# Side-chain swaps in a minibinder against a DUF2019 protein

How can a small protein grip a surface where greasy side chains lie among charged ones? Covering nonpolar atoms is generally favorable, but polar groups that lose their water need new partners. The target here, a DUF2019 domain-containing protein from Bacteroidota, poses this problem at a mostly helical site.

All structures and binding effects described here are computed, and none has been measured.

Target sequence: MDTMMTKDNIKTKFLIEAIEWGKAIAVGDKKNVNKLHKKIQDLYTKAKELNHTNVFSELLSDPDENVRLWAATFTLKSFPDLAERTLEDLSKLTSITGLSAKTTLDLWRQGMLNLL

Starting binder, 72 residues: DPERESRQVQRLLYAFVRLLIENVSDSLTTDEEWDAFADRQYERARRAGRAAGYPAPVIKVGFLLAISYVRR

Structure prediction before any mutation:
């Protein structure tokens, strides 16, 4: 029976999980942060298996800064210049998201990013 | 003071990522094993960060961000 996720299903789940990840970080909910991170990573793995990773490049202008953070991260291999510019812009924010964007970008440029 | 806190979190984040990479194991396959590992490493991180003079809230945020970079 077909349980294959569509591109739209991946996008919808990703939006929810990235936003909730941001909330969990803000309140310091360690277990929920770890759970949501795994869900987000599993979506990326599924998107790669199904050749749907372009969904993330479509979300680089989302209103939620944590959606933009994760979307840019998952766009780094496919469209590195666009993703790096998005992360650079996010890194100017004084929020936790801004720090995460700077860290992700720095690790990517050093060849040390393990999220992809 | 948000800028000072941000720089402190950044320094801790890089140190904690290195610490975690050195201690993470492929045998950590369940959520329970991961949570236990994360709790053990947080206690190490907290003690080290406090000894180095960092405020507890800064250490916590730095660790939470760091742990997300090493989970597979």
């Amino acid at each position: 029976m077909d349980t294959m996720m569509t591109k739209d299903n991946i996008k919808t789940k990703f939006l929810i999980e990235a936003i909730e990840w941001g909330k969990a970080i803000a309140v310091g909910d360690k277990k929920n942060v770890n759970k949501l991170h795994k869900k987000i990573q599993d979506l990326y793995t599924k998107a790669k298996e199904l050749n749907h990773t372009n969904v993330f490049s479509e979300l680089l202008s989302d209103p939620d800064e944590n959606v933009r953070l994760w979307a840019a991260t998952f766009t780094l291999k496919s469209f590195p210049d666009l993703a790096e510019r998005t992360l650079e812009d996010l890194s100017k924010l004084t929020s936790i998201t801004g720090l995460s964007a700077k860290t992700t970008l720095d690790l990517w440029r050093q060849g040390m990013l393990n999220l992809l | 003071d948000p800028e000072r806190e941000s720089r402190q979190v950044q320094r801790l984040l890089y140190a904690f990522v290195r610490l975690l990479i050195e201690n993470v194991s492929d045998s950590l396959t369940t959520d329970e094993e991961w949570d236990a590992f994360a709790d053990r490493q947080y206690e190490r991180a907290r003690r080290a960060g406090r000894a180095a003079g960092y405020p507890a809230p800064v250490i916590k945020v730095g660790f939470l961000l760091a742990i997300s970079y090493v989970r597979r």

Each mutant is made from and compared with the parent, the best design up to that point. Swaps are always in the binder.

## 1. Asp35Tyr

What happens when Asp35Tyr puts an aromatic ring on helix 2?

Prediction: The mutant is strongly disfavored by the calculation and is dropped. Asp35 only grazes target Lys31 and Asn34, yet with tyrosine the binder cannot be placed reliably. Lost negative charge or added bulk beside a lysine-rich stretch may be responsible.

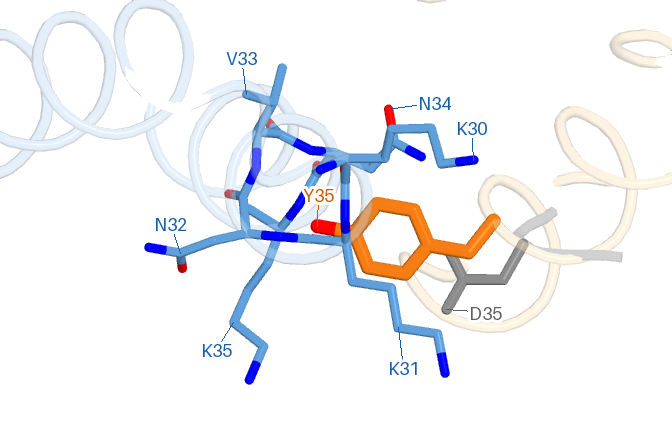
Asp35Tyr laid onto the parent's pose near target Lys31 and Asn34, with the old side chain gray, the new one orange and target residues blue. The close-ups each come from a single predicted structure, whose polar contacts are dashed; some don't hold up in repeat predictions, and the text doesn't count them.

## 2. Ile21Arg

How does the longer, charged side chain of Ile21Arg fare on helix 1?

Prediction: This mutant is predicted to bind more tightly and becomes the parent. Isoleucine hardly reaches target Asn114, whereas arginine hydrogen-bonds to the backbone of target Met112. Loops often leave carbonyl oxygens exposed, which probably suits a long hydrogen-bond donor.

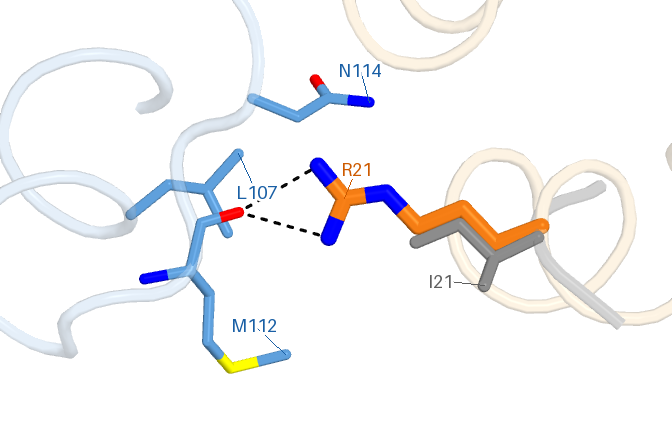
Ile21Arg with target Leu107, Met112 and Asn114.

## 3. Asp39Gln

What follows when Asp39Gln removes a charge from helix 2?

Prediction: The swap is expected to reduce affinity, so the parent stays. A salt bridge to target Lys30 becomes a hydrogen bond from a neutral amide, suggesting that this lysine prefers an oppositely charged partner.

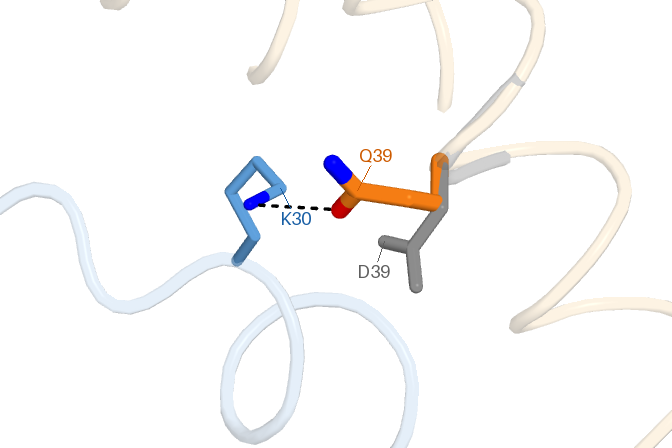
Asp39Gln beside target Lys30.

## 4. Ser6Ala

Does removing a helix 1 hydroxyl with Ser6Ala matter?

Prediction: Computed binding is about the same, and the swap is not kept. Either residue merely brushes target Leu99, so the hydroxyl seems to contribute little.

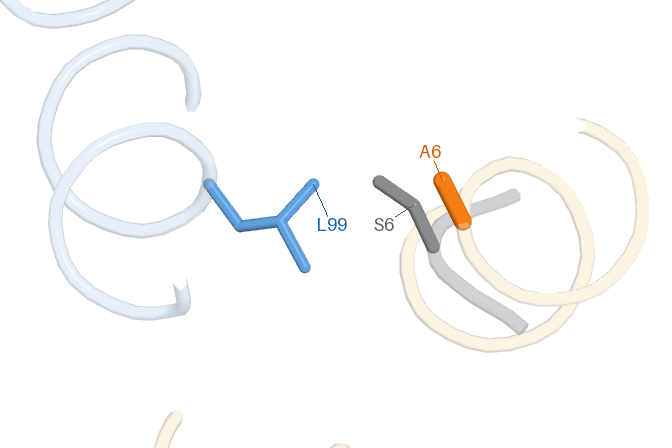
Ser6Ala beside target Leu99.

## 5. Leu13Gln, Asp31Tyr, Trp34His and Ile67Ser

What do Leu13Gln, Asp31Tyr, Trp34His and Ile67Ser do together?

Prediction: The mutant is predicted to bind more weakly and is set aside. On helix 1, Gln13 still meets target Thr103 and adds a hydrogen bond to it. On helix 2, Tyr31 rests against target Lys38 as aspartate did, but His34 loses tryptophan's contact with target Asn34. Position 67 on helix 3 only skims that asparagine before and after. The new bond apparently fails to offset other changes, though no swap can be singled out.

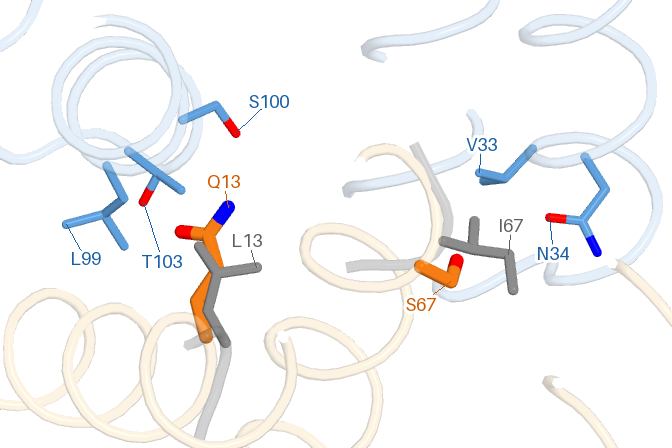
Leu13Gln and Ile67Ser with target Val33, Asn34, Leu99 and Thr103.

## 6. Tyr14Asn, Asp35His, Leu65Lys and Ile67Ser

How does the binder respond to Tyr14Asn, Asp35His, Leu65Lys and Ile67Ser?

Prediction: The calculation strongly disfavors this set, and the parent stands. In the parent, Tyr14 touches target Thr103 and hydrogen-bonds to target Asp106, while Leu65 lies against target Ile25 and Ile96. Binder Asp35 and Ile67 make only glancing contacts. The mutant has no dependable pose. A lysine among nonpolar groups and the loss of Asp35 are both plausible causes, but they cannot be separated here.

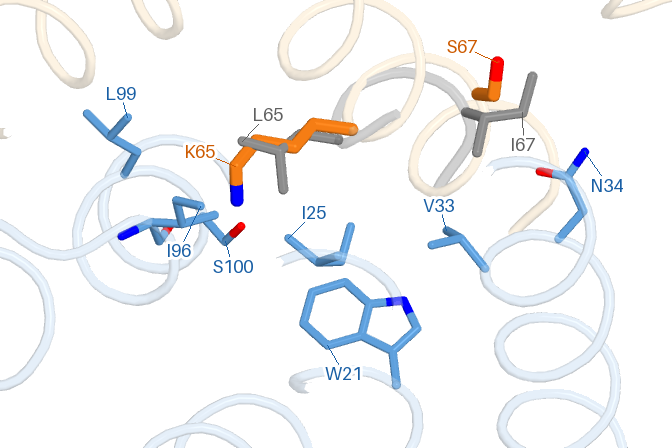
Leu65Lys and Ile67Ser laid onto the parent's pose near target Ile25, Val33, Asn34 and Ile96.

## 7. Tyr14Arg

What does Tyr14Arg do on its own in helix 1?

Prediction: Expected affinity hardly changes, and tyrosine stays. Arginine gives up the contact with target Thr103 and the hydrogen bond to target Asp106 without finding a lasting partner. Those interactions therefore look dispensable.

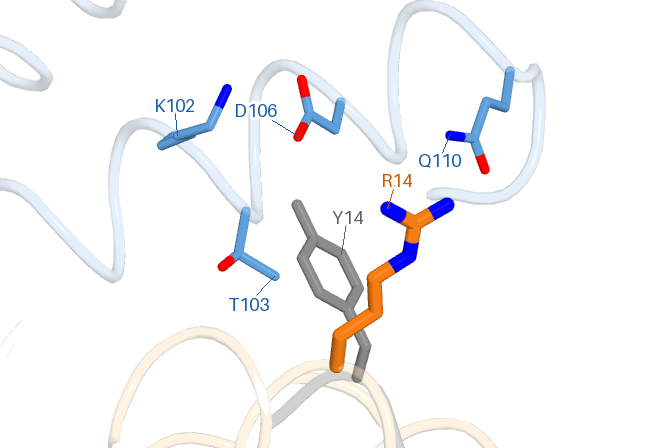
Tyr14Arg with target Lys102, Thr103, Asp106 and Gln110.

## 8. Gln10Gly, Leu13Met, Lys60Arg and Leu65Phe

What comes of combining Gln10Gly and Leu13Met on helix 1 with Lys60Arg and Leu65Phe on helix 3?

Prediction: Weaker binding is predicted, so none is carried forward. Gly10 loses glutamine's contact with target Lys102, and Met13 meets target Leu107 instead of Thr103. Arg60 trades target Gly28 for Ile96, while Phe65 leaves target Ile25 and Ile96 for Thr103 and Leu107. The whole binder shifts, breaking Arg21's bond to the target loop. The larger side chains may not fit the original arrangement.

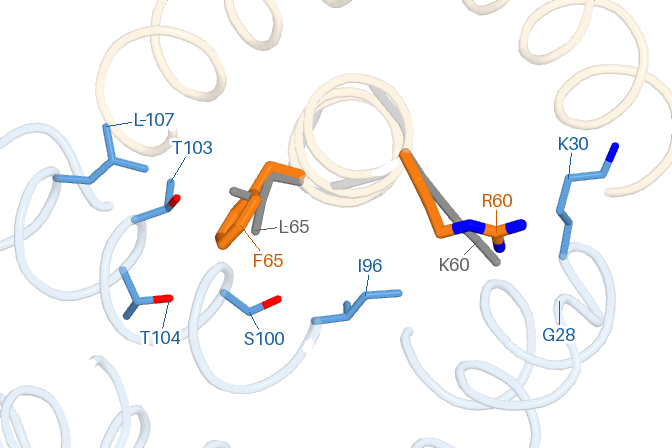
Leu65Phe and Lys60Arg with target Gly28, Ile96, Thr103 and Leu107, the parent laid onto the new pose.

## 9. Arg71Pro

What is the effect of Arg71Pro in the binder's terminal loop?

Prediction: The swap is expected to enhance affinity greatly, and this mutant is the new parent. Arginine leaned on target Lys38, whereas proline only grazes target Asn114 and Leu115. Elsewhere, binder Gln10 gains a hydrogen bond to target Thr103, Arg21 gains one to the backbone of target Leu113, and Phe63 meets target Lys30, though some other contacts lapse. Proline's own contacts do not explain the gain. Its ring restricts the backbone and may help seat the rest of the binder.

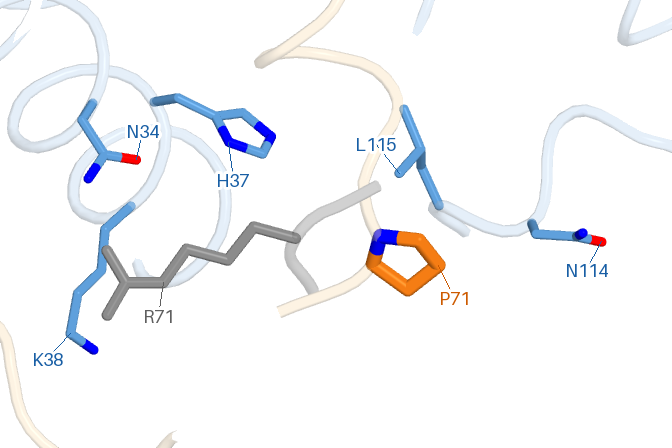
Arg71Pro with target Lys38, Asn114 and Leu115.

## 10. Val9Thr, Ala38Ile, Asp39Glu and Val61Leu

How do Val9Thr, Ala38Ile, Asp39Glu and Val61Leu act as a group?

Prediction: The group is favored by the calculation, and all four swaps enter the parent. On helix 2, Ile38 settles against target Lys30 and Asn34, which alanine scarcely reached, and Glu39 preserves the salt bridge to that lysine. Thr9 and Leu61 keep the valines' contacts with target Leu99 and Ile96, respectively. Fuller packing with the charge retained is a reasonable explanation, but no swap is tested alone.

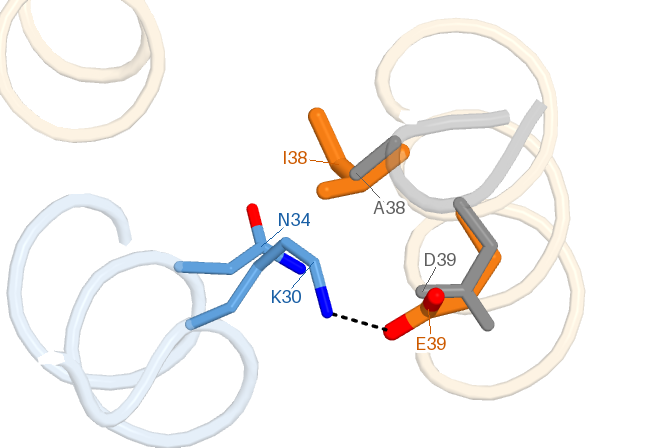
Ala38Ile and Asp39Glu with target Lys30 and Asn34.

## 11. Leu64Trp

What happens when Leu64Trp enlarges a side chain on helix 3?

Prediction: The mutant is predicted to bind far more weakly and is discarded. Leucine fits against target Gly28, Lys30 and Val33. Tryptophan loses the valine, and binder Asp35 and Ile38 lose their packing with target Lys31 and Lys30, respectively. The ring is probably too large for this spot.

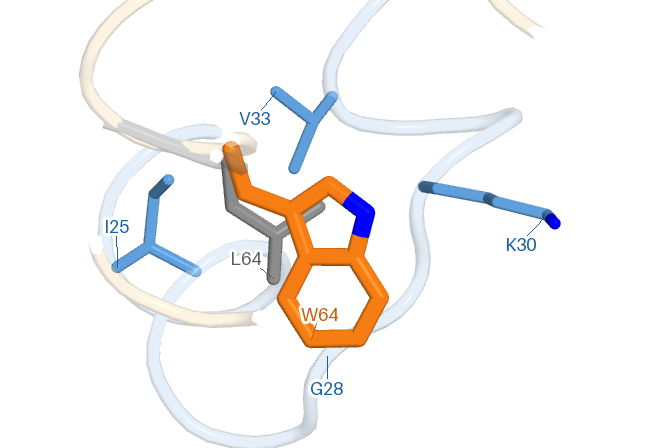
Leu64Trp with target Ile25, Gly28, Lys30 and Val33.

## 12. Leu64Lys

How does a flexible, charged chain, Leu64Lys, fare at the same position?

Prediction: A large drop in affinity is expected, so leucine remains. Lysine touches target Ile25 and Gly28 and hydrogen-bonds to the Ile25 backbone, but leaves target Lys30 and Val33. Both replacements lose the valine, suggesting that a compact nonpolar fit matters more than an added polar bond.

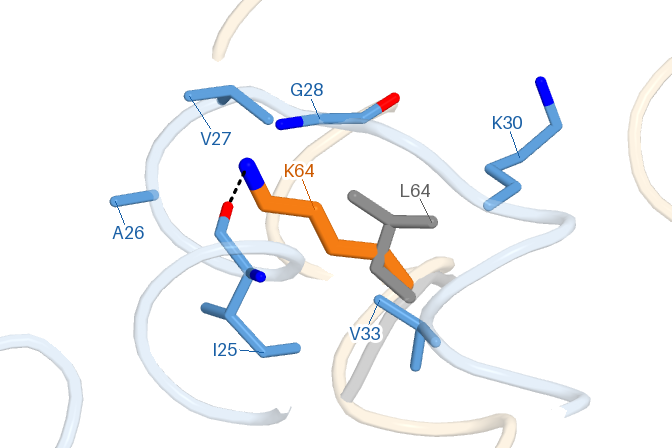
Leu64Lys with target Ile25, Gly28, Lys30 and Val33.

## 13. Thr9Met, Gln10Met, Tyr42Gln and Phe63Trp

What results from Thr9Met, Gln10Met, Tyr42Gln and Phe63Trp?

Prediction: This combination is heavily disfavored by the calculation and is not adopted. Met9 stays on target Leu99. Met10 touches target Lys102, Thr103 and Asp106 but lacks glutamine's hydrogen bond to the threonine. At target Lys30, binder Gln42 keeps contact and adds a hydrogen bond, while Trp63 nearly loses the contact phenylalanine made and Ile38 parts from it. Changes in either region could explain the decline.

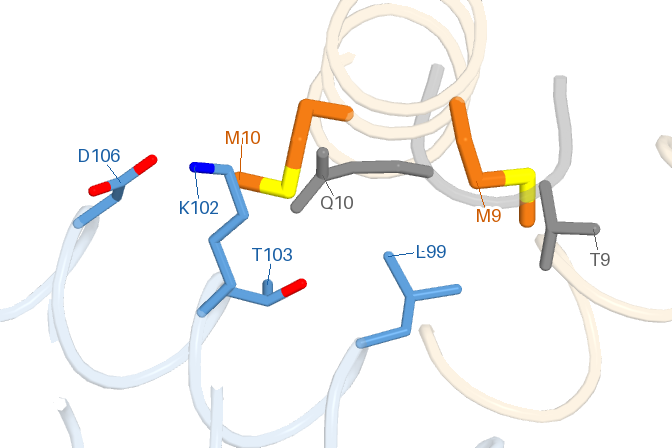
Gln10Met and Thr9Met with target Leu99, Lys102, Thr103 and Asp106.

## 14. Tyr14His

Does the smaller ring of Tyr14His make a difference?

Prediction: The calculation has no clear preference, and the parent is retained. Histidine still touches target Thr103 but makes no hydrogen bond to target Asp106. As with arginine here, losing that bond seems to cost little.

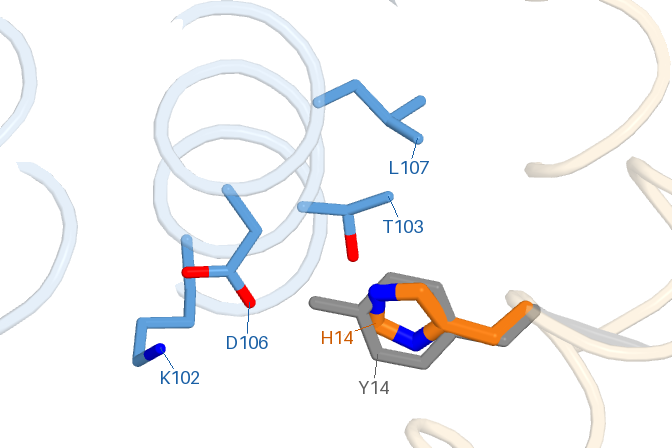
Tyr14His with target Thr103, Asp106 and Leu107.

## 15. Ser68Arg

What does the extra reach of Ser68Arg do on helix 3?

Prediction: The mutant is predicted to bind about as tightly as the parent, which keeps serine. Serine hydrogen-bonds to target Trp21 and touches target Trp70. Arginine lies along target Trp21, Leu69 and Trp70 and hydrogen-bonds to target Thr73 and Thr104. Both bond to target His37 through their own backbone. The cost of burying a charge and ordering a long chain may cancel the added contacts.

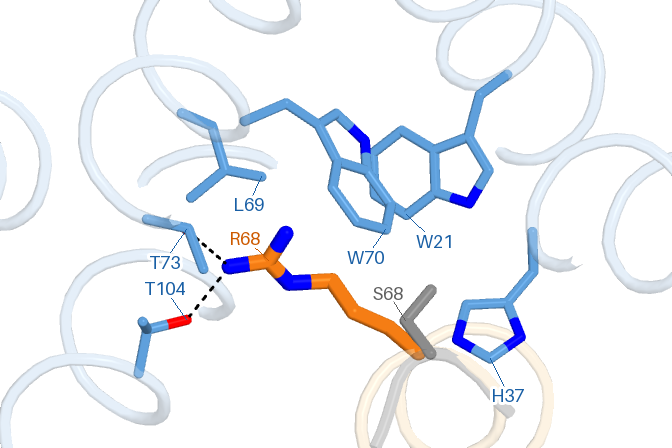
Ser68Arg with target Trp21, His37, Trp70, Thr73 and Thr104.

## 16. Leu13Thr

What follows from shortening a helix 1 side chain with Leu13Thr?

Prediction: Modelled affinity stays roughly level, and the swap is left out. Leucine rests on target Thr103, which threonine only just reaches. This contact appears to bear little of the load.

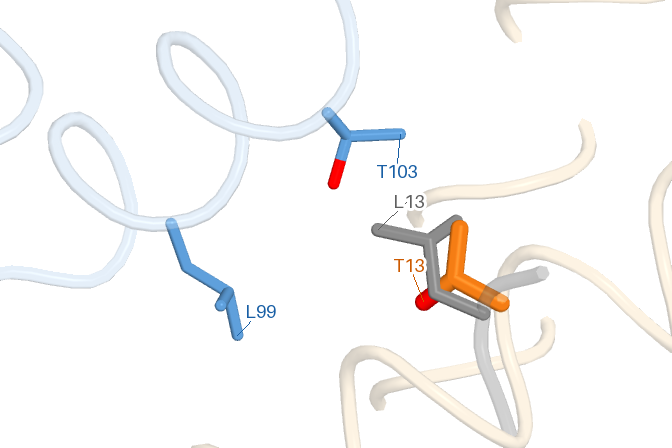
Leu13Thr with target Leu99 and Thr103.

## 17. Arg72Asp

How does reversing the charge of the binder's end residue, Arg72Asp, play out?

Prediction: The swap is expected to reduce affinity sharply, so arginine is kept. Arg72 hydrogen-bonds to the side chain and backbone of target Asn34 and lies against target His37 and Lys38. Aspartate holds none of these contacts, and the binder shifts. Its short side chain cannot donate hydrogen bonds, so an anchor is probably lost.

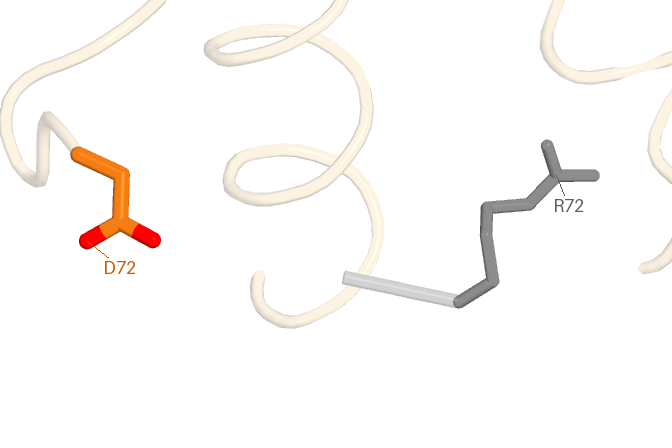
Arg72Asp with the parent laid onto the new pose and no target residue near enough to draw.

## 18. Leu65Gln

What happens when Leu65Gln places an amide on helix 3?

Prediction: The mutant is predicted to bind more weakly, leaving the parent in place. Leucine nestles among target Trp21, Ile25, Ile96 and Leu99. Of these, glutamine keeps only Ile96, hydrogen-bonding to its backbone and to target Ser100. The new bonds apparently do not repay the lost nonpolar contact.

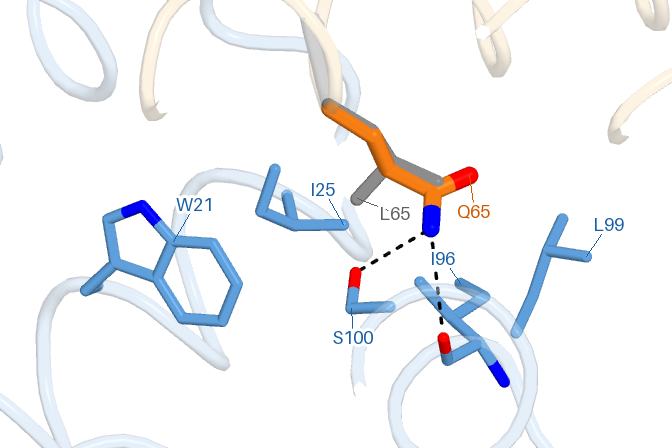
Leu65Gln with target Trp21, Ile25, Ile96, Leu99 and Ser100.

## The best design

Mutant 10 is the best overall, and the calculation strongly favors it over the start. It carries Ile21Arg, Arg71Pro, Val9Thr, Ala38Ile, Asp39Glu and Val61Leu, and its interface is modelled with confidence.

Final sequence: DPERESRQTQRLLYAFVRLLRENVSDSLTTDEEWDAFIERQYERARRAGRAAGYPAPVIKLGFLLAISYVPR

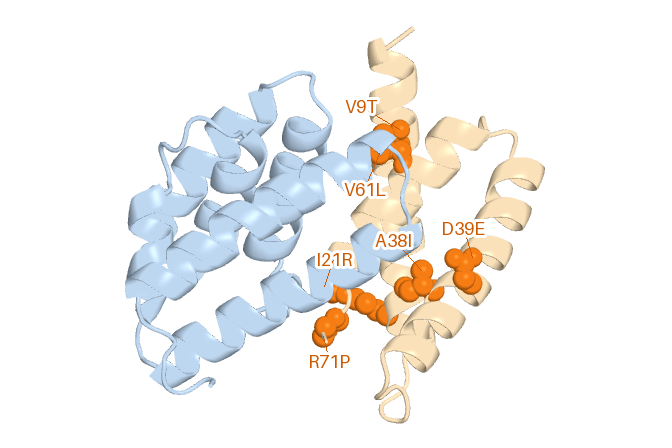
The final complex, with the target pale blue, the binder pale orange and side chains that differ from the start as orange spheres.

## What this target wants from a binder

The predictions favor leucines on binder helix 3: Leu64 against target Gly28, Lys30 and Val33, and Leu65 in the nonpolar patch around target Ile25 and Ile96. Binder Tyr69 also makes broad contact, around target Thr103 and Thr104, but was never varied.

Around this core, they favor an acid at binder position 39 for target Lys30, Asp35 near target Lys31, Arg21 reaching the target's loop backbone and Arg72 holding target Asn34. Proline is strongly favored at binder position 71, while Ile38 has support only as part of a group. Binder positions 6, 13, 14 and 68 tolerate the single swaps tried.

The predictions argue against a bulky ring or a positive charge at binder position 64, a polar side chain at 65, a ring at 35, a neutral amide at 39 and an acid at 72. An added hydrogen bond is not favored when it comes at the expense of the leucines' nonpolar fit.